Q: The target is an acyl carrier protein from Actinomycetes.

Target sequence: MSTEPTEAPARDEVESTVHRLLAEILYVEPEEVDLETGFIDLGLDSILAVEYVAQLKSELGVSETIEELHDLGTPRALVDHILAESAAA

Starting nanobody sequence: QVQLQESGGGLVQPGGSLRLSCAASGSTISGRRAGWYRQAPGKQREPVAISADGRPARYAEPVKGRFTISRDNAQNKVYLQMNSLKPEDTAVYYCWLFRFKVSERSWGQGTQVTVSS

In silico complex, binder last:
Amino acid sequence: MSTEPTEAPARDEVESTVHRLLAEILYVEPEEVDLETGFIDLGLDSILAVEYVAQLKSELGVSETIEELHDLGTPRALVDHILAESAAA
Amino acid sequence: QVQLQESGGGLVQPGGSLRLSCAASGSTISGRRAGWYRQAPGKQREPVAISADGRPARYAEPVKGRFTISRDNAQNKVYLQMNSLKPEDTAVYYCWLFRFKVSERSWGQGTQVTVSS
């Protein structure tokens, strides 16, 4: 039986990390952040977005740009995008 | 209704300093993010600095080390100390307040800062 790397992140891990980091960046409690609410409506301006992207890279190894966050629009879409890219890699 | 009034702009030589003030009324700034944006001629409005209670201030890269944001919750005011000013800092500076629970960013009318020889 061959062994294969199983390091692909689970949806729960990605979602939890995306959610927690966003609450920290926004200076709010996690319970206040709805993953379906758009980044603009959460008040994630480009200063905060730069820090958010850096923390996502540090914890999840992803390289999303601020433009990609804007295009994705919501934290839910970001989670889905991260999982899709990790599966294709 | 939230109202924000900026003051302290003006003309200054390169290397000079200015201190901007923002007086808020109609809502407390306590517990909320507040900060500054700027808009140079022909450009889109861009963020400059963010203040939040209990957290370190945040700055856009072009102003780090030169600008300092601060707040006085008791007086309901936000400040921006701008040192080592450069011509590229020339812009209208807008104060803002973000009310998270209603997803609303309120803006002031702006104050002009001109850095020129």

A: All structures and binding outcomes here are computed predictions, not measurements.

Q: Numbering sequentially along each chain, what happens with tryptophan in place of the binder's Ile50 and tyrosine in place of its Pro56?

A: Both lie in CDR2, where Ile50 rests against target Ile47 and Leu48 and Pro56 grazes target Tyr27. The design ranks far worse, with no reliable pose. Tryptophan may crowd the target helix, or losing proline may loosen the loop.

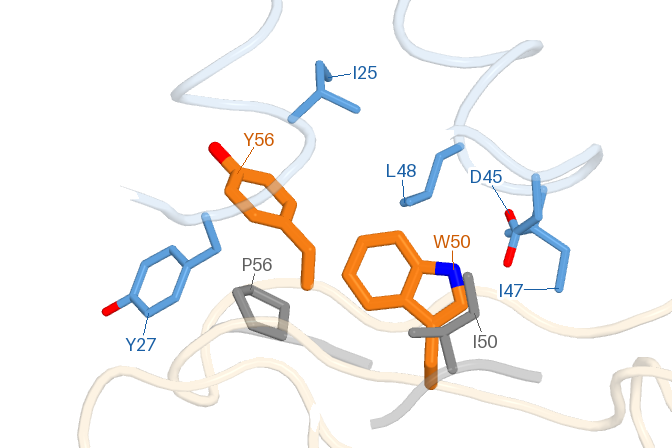
Tryptophan in place of Ile50 and tyrosine in place of Pro56, with old side chains gray, new ones orange, and target residues including Tyr27, Ile47 and Leu48 blue. Only one of the repeated predictions is pictured each time, with dashes for its possible hydrogen bonds; the text counts only contacts that most of the models share.

Q: What about leucine in place of Phe100 and serine in place of Arg105?

A: In CDR3, Phe100 contacts target Val28, Glu32 and Leu42, while Arg105 hydrogen-bonds to the backbone of target Gly43. The calculation strongly disfavors this pair and cannot place the binder confidently. Leucine may cover the largely hydrophobic patch less fully than a ring.

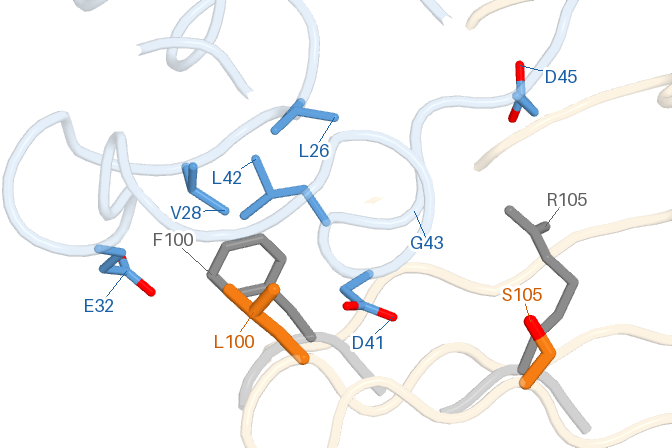
Leucine in place of Phe100 and serine in place of Arg105, with target Val28, Glu32, Leu42 and Gly43.

Q: And leucine in place of Arg33, with arginine in place of Ala52?

A: Arg33, in CDR1, hydrogen-bonds to the target backbone at Leu26, Leu42 and Gly43 and touches target Leu26, Tyr27 and Leu48. Ala52, in CDR2, also meets that tyrosine. Binding is predicted to weaken greatly. No dependable pose emerges, plausibly because leucine's side chain cannot donate hydrogen bonds.

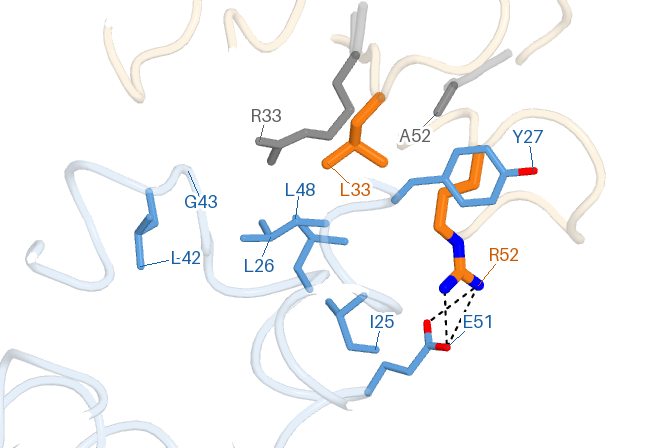
Leucine in place of Arg33 and arginine in place of Ala52, with target Leu26, Tyr27, Leu42 and Gly43.

Q: How does lysine in place of Arg58 fare with histidine in place of Phe100?

A: Arg58, in CDR2, forms a salt bridge with target Glu51, and Phe100 covers target Val28 and Leu42. This design ranks far worse, its placement uncertain. Lysine keeps the charge but reaches less far, and polar histidine may suit the hydrophobic patch poorly.

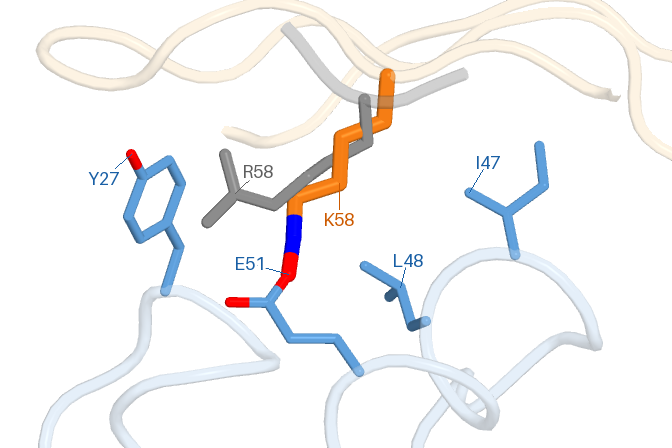
Lysine in place of Arg58, with target Tyr27, Ile47 and Glu51.

Q: What of lysine in place of Arg33 and leucine in place of Ile50?

A: Arg33 bonds to the target backbone, and Ile50 touches target Ile47 and Leu48. Though both mutations are conservative, the design is much less likely to bind, by the model, and lacks a credible pose. Positive charge alone may not replace arginine's broad, flat array of hydrogen-bond donors.

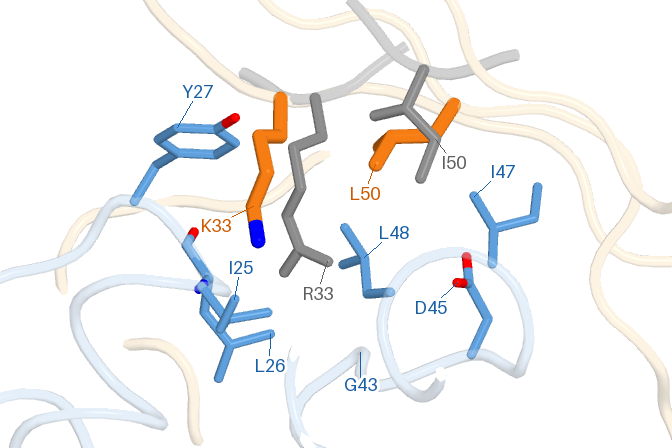
Lysine in place of Arg33 and leucine in place of Ile50, with target Leu26, Gly43, Ile47 and Leu48.

Q: Suppose the binder has serine in place of Arg58 and leucine in place of Phe98?

A: Arg58 pairs with target Glu51, while Phe98, in CDR3, lies against target Leu42 and Gly43. The calculation heavily disfavors the design, leaving its contacts unresolved. Glycine exposes the target backbone, which a flat ring may cover better than leucine.

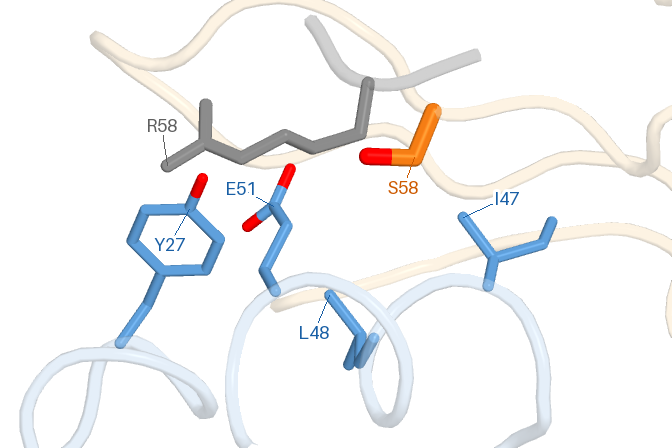
Serine in place of Arg58, with target Tyr27, Ile47 and Glu51.

Q: What follows from glutamate in place of Arg33 and histidine in place of Ser103?

A: Both original residues bond to the target backbone, Arg33 at Leu26, Leu42 and Gly43, and CDR3's Ser103 at Asp41. Predicted binding weakens sharply, with no trustworthy pose. Glutamate probably fits badly beside backbone carbonyl oxygens on an already acidic target.

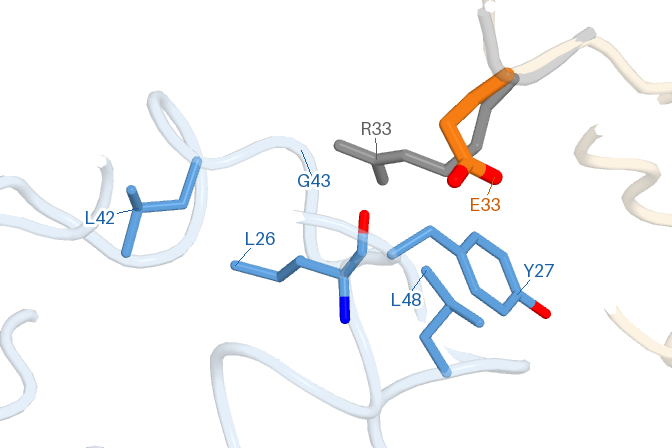
Glutamate in place of Arg33, laid onto the earlier design's pose, with target Leu26, Leu42 and Gly43.

Q: And alanine in place of Tyr59, with isoleucine in place of Phe98?

A: Tyr59, in CDR2, only brushes target Ile47, while Phe98 covers target Leu42 and Gly43. The design ranks far worse, so the starting sequence remains the incumbent. No pose is convincing, but losing the better-engaged ring at binder position 98 may be the larger cost.

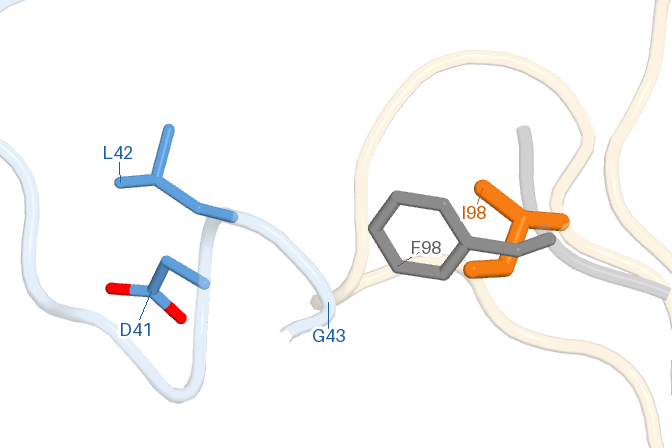
Isoleucine in place of Phe98, laid onto the earlier design's pose, with target Asp41, Leu42 and Gly43.

Q: What about phenylalanine in place of Ala52 and tryptophan in place of Tyr59?

A: Ala52 touches target Tyr27, and Tyr59 skims target Ile47. This design ranks better and becomes the incumbent, carrying both mutations forward.

Phe52 reaches target Leu48 as well as Tyr27, whereas Trp59 stays marginal. Binder Arg58 gains a hydrogen bond and packing with target Tyr27, while binder Arg33 loses its bond to target Leu26 and its contact with Leu48. The phenyl ring probably fills hydrophobic space that alanine leaves open, though neither mutation is assessed alone.

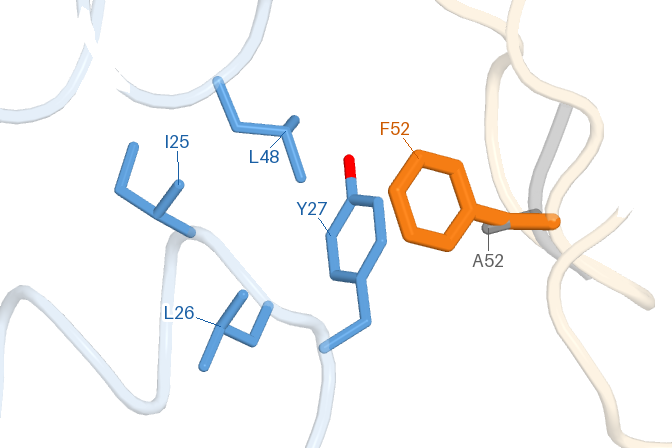
Phenylalanine in place of Ala52, with target Tyr27 and Leu48.

Q: How about threonine in place of Arg58 and histidine in place of Arg105?

A: In the incumbent, Arg58 bonds to target Tyr27, touches Ile47 and forms the salt bridge with Glu51. Binder Arg105 only grazes target Gly43 and Asp45. The pair is predicted to strengthen binding, and both mutations join the incumbent.

Thr58 keeps only the contact with target Ile47, and His105 hydrogen-bonds to the backbone of target Ile40. Elsewhere, binder Gly54 bonds through its backbone to target Tyr27, binder Arg55 bonds to the backbone of target Ile25, and binder Arg33 settles against target Gly43. Binder Ile50 stops packing against target Ile47 and Leu48, and binder Ala60 loses target Ile47. The shorter side chains may let the binder reseat, with new hydrogen bonds outweighing the lost salt bridge.

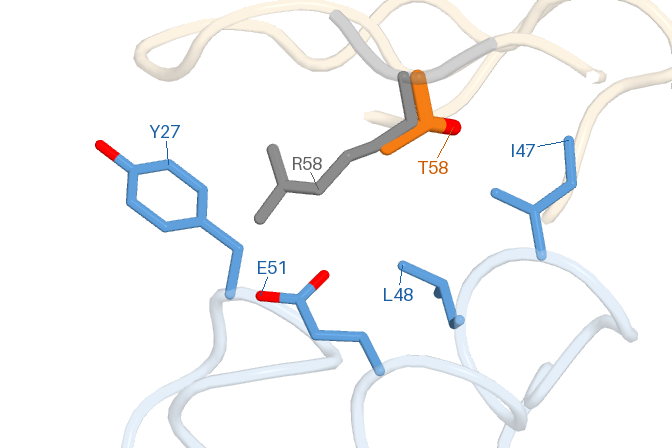
Threonine in place of Arg58, with target Tyr27, Ile47 and Glu51.

Q: What comes of glutamate in place of Asp53 and tryptophan in place of Phe100?

A: Asp53, in CDR2, hardly reaches target Tyr27, and Phe100 contacts target Val28, Glu32 and Leu42. The design ranks far worse than the incumbent. Glu53 remains peripheral, while Trp100 keeps the old contacts, adds target Leu26 and Val33, and hydrogen-bonds to target Glu32. These richer contacts do not explain the result.

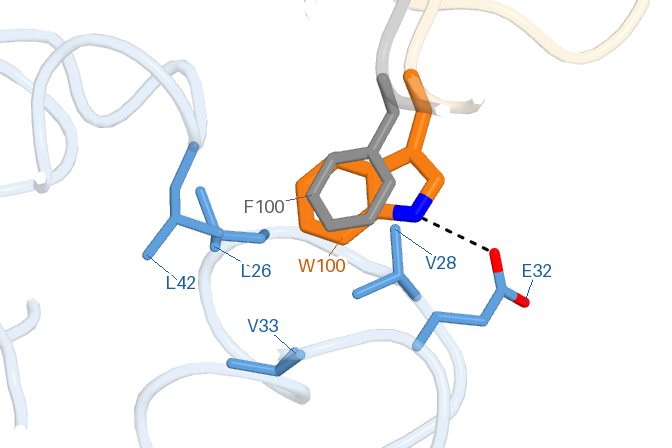
Tryptophan in place of Phe100, with target Leu26, Val28, Glu32, Val33 and Leu42.

Q: And threonine in place of Arg33, with alanine in place of Arg55?

A: Arg33 now bonds to the target backbone at Leu42 and Gly43. Arg55, in CDR2, does so at target Ile25 and leans on Tyr27. By the model, this design is far less likely to bind, and it has no settled pose. Both replacements are probably too short to preserve those interactions.

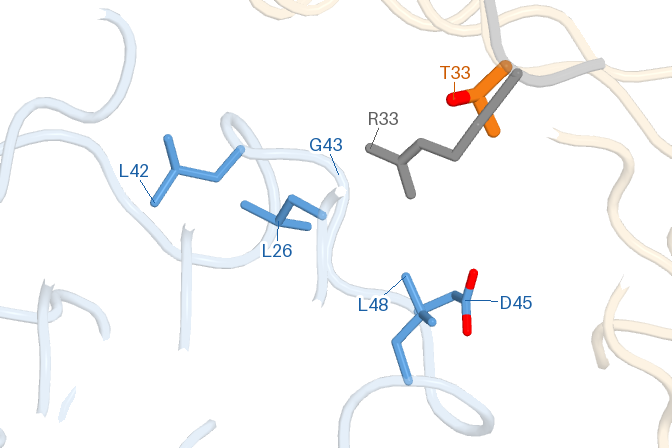
Threonine in place of Arg33, laid onto the earlier design's pose, with target Leu42 and Gly43.

Q: What happens with glutamine in place of Arg33 and asparagine in place of Gly54?

A: Arg33 engages target Leu42 and Gly43, while the backbone of Gly54, in CDR2, bonds to target Tyr27. The pair is strongly disfavored by the calculation, with no clear binding geometry. Glutamine lacks arginine's reach and charge, and asparagine may restrict a bend that glycine permits.

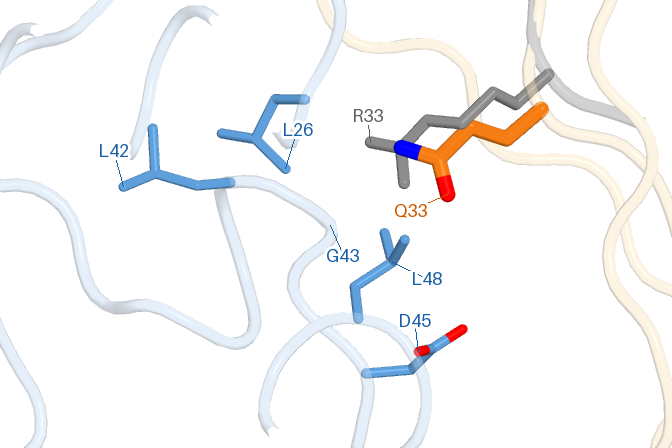
Glutamine in place of Arg33, with target Leu42, Gly43 and Asp45.

Q: How does threonine in place of Ile50 fare with tyrosine in place of Gly54?

A: Ile50 now merely brushes target Asp45, and Gly54 bonds to target Tyr27. Binding is predicted to weaken greatly. Thr50 stays marginal, and Tyr54 keeps the backbone bond while packing against target Tyr27. However, binder Phe52 loses that tyrosine, and binder Arg33 stops packing against target Gly43. The new ring may displace a more useful contact.

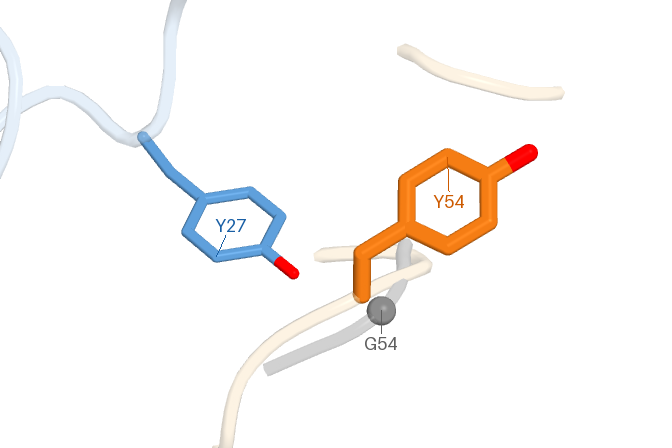
Tyrosine in place of Gly54, with target Tyr27.

Q: What of tyrosine in place of Arg33 and leucine in place of Phe100?

A: Arg33 bonds to target Leu42 and Gly43, and Phe100 spans target Val28, Glu32 and Leu42. The design ranks far worse and cannot be placed reliably. Tyrosine's lone hydroxyl probably cannot reproduce arginine's bonding, and leucine offers less surface than phenylalanine.

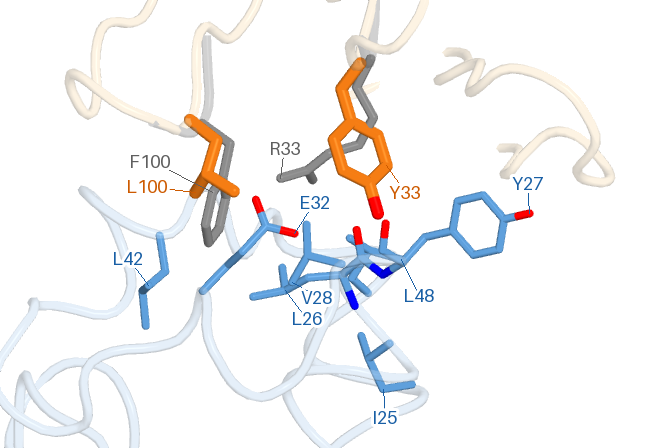
Tyrosine in place of Arg33 and leucine in place of Phe100, laid onto the earlier design's pose, with target Leu26, Val28, Glu32 and Leu42.

Q: Suppose there is arginine in place of Gly54 and tyrosine in place of Lys101?

A: Gly54 bonds to target Tyr27, and Lys101, in CDR3, scarcely meets target Glu32. The calculation disfavors this design by a wide margin. Each new residue both packs against and hydrogen-bonds to its predecessor's partner, so the contacts leave the outcome unexplained. Any side chain at binder position 54 might strain the loop.

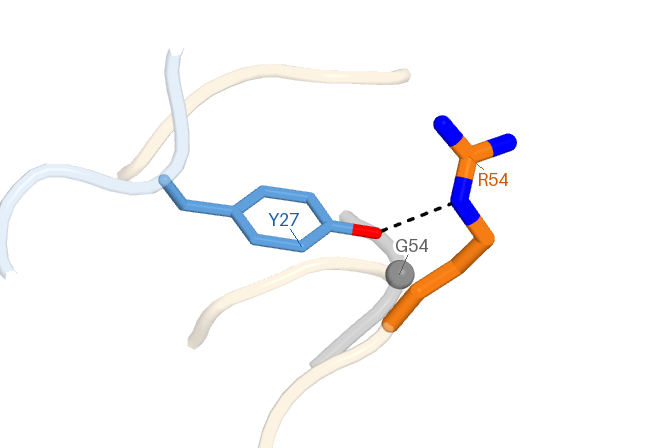
Arginine in place of Gly54, with target Tyr27.

Q: And lysine in place of Phe98, with arginine in place of Lys101?

A: Phe98 rests on target Leu42 and Gly43, and Lys101 grazes target Glu32. The model makes this design much less likely to bind and finds no convincing pose. Burying lysine's charge against a leucine is probably costly, even on an acidic target.

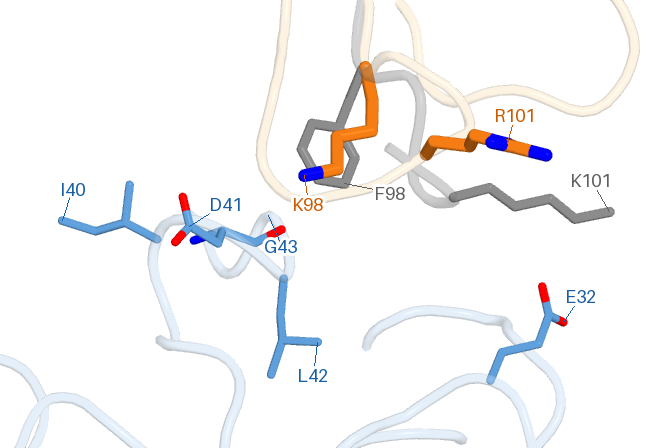
Lysine in place of Phe98 and arginine in place of Lys101, laid onto the earlier design's pose, with target Glu32, Leu42 and Gly43.

Q: Which design ranks best overall?

A: It has phenylalanine in place of Ala52, threonine in place of Arg58, tryptophan in place of Tyr59 and histidine in place of Arg105. It ranks far better than the start, with moderate confidence in its predicted interface.

Final sequence: QVQLQESGGGLVQPGGSLRLSCAASGSTISGRRAGWYRQAPGKQREPVAISFDGRPATWAEPVKGRFTISRDNAQNKVYLQMNSLKPEDTAVYYCWLFRFKVSEHSWGQGTQVTVSS

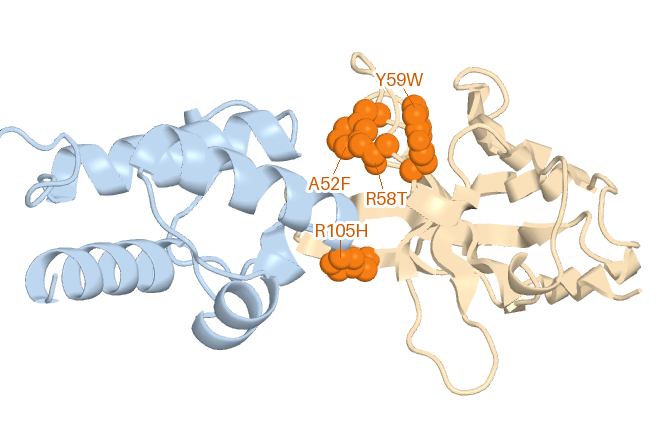
The whole final complex, with the target pale blue, the binder pale orange and side chains that differ from the start as orange spheres.

Q: What does this target want from a binder?

A: The predictions favor hydrogen bonds to its backbone: from binder Arg33 to target Leu42 and Gly43, Arg55 to target Ile25, Ser103 to target Asp41, and His105 to target Ile40. They also favor phenyl rings on its hydrophobic patches, with binder Phe52 on target Tyr27 and Leu48, Phe98 on target Leu42 and Gly43, and Phe100 on target Val28 and Leu42. Small binder residues complete the interface: Gly54 bonds to target Tyr27, Thr58 meets target Ile47, and framework Pro47 meets target Asp45 and Ile47. The salt bridge to target Glu51 appears dispensable.

The predictions disfavor designs that replace the binder's Arg33, Ile50, Gly54, Phe98 or Phe100, even with similar residues or ones that add contacts. Because every mutation comes paired with another, these preferences for individual positions remain inferences.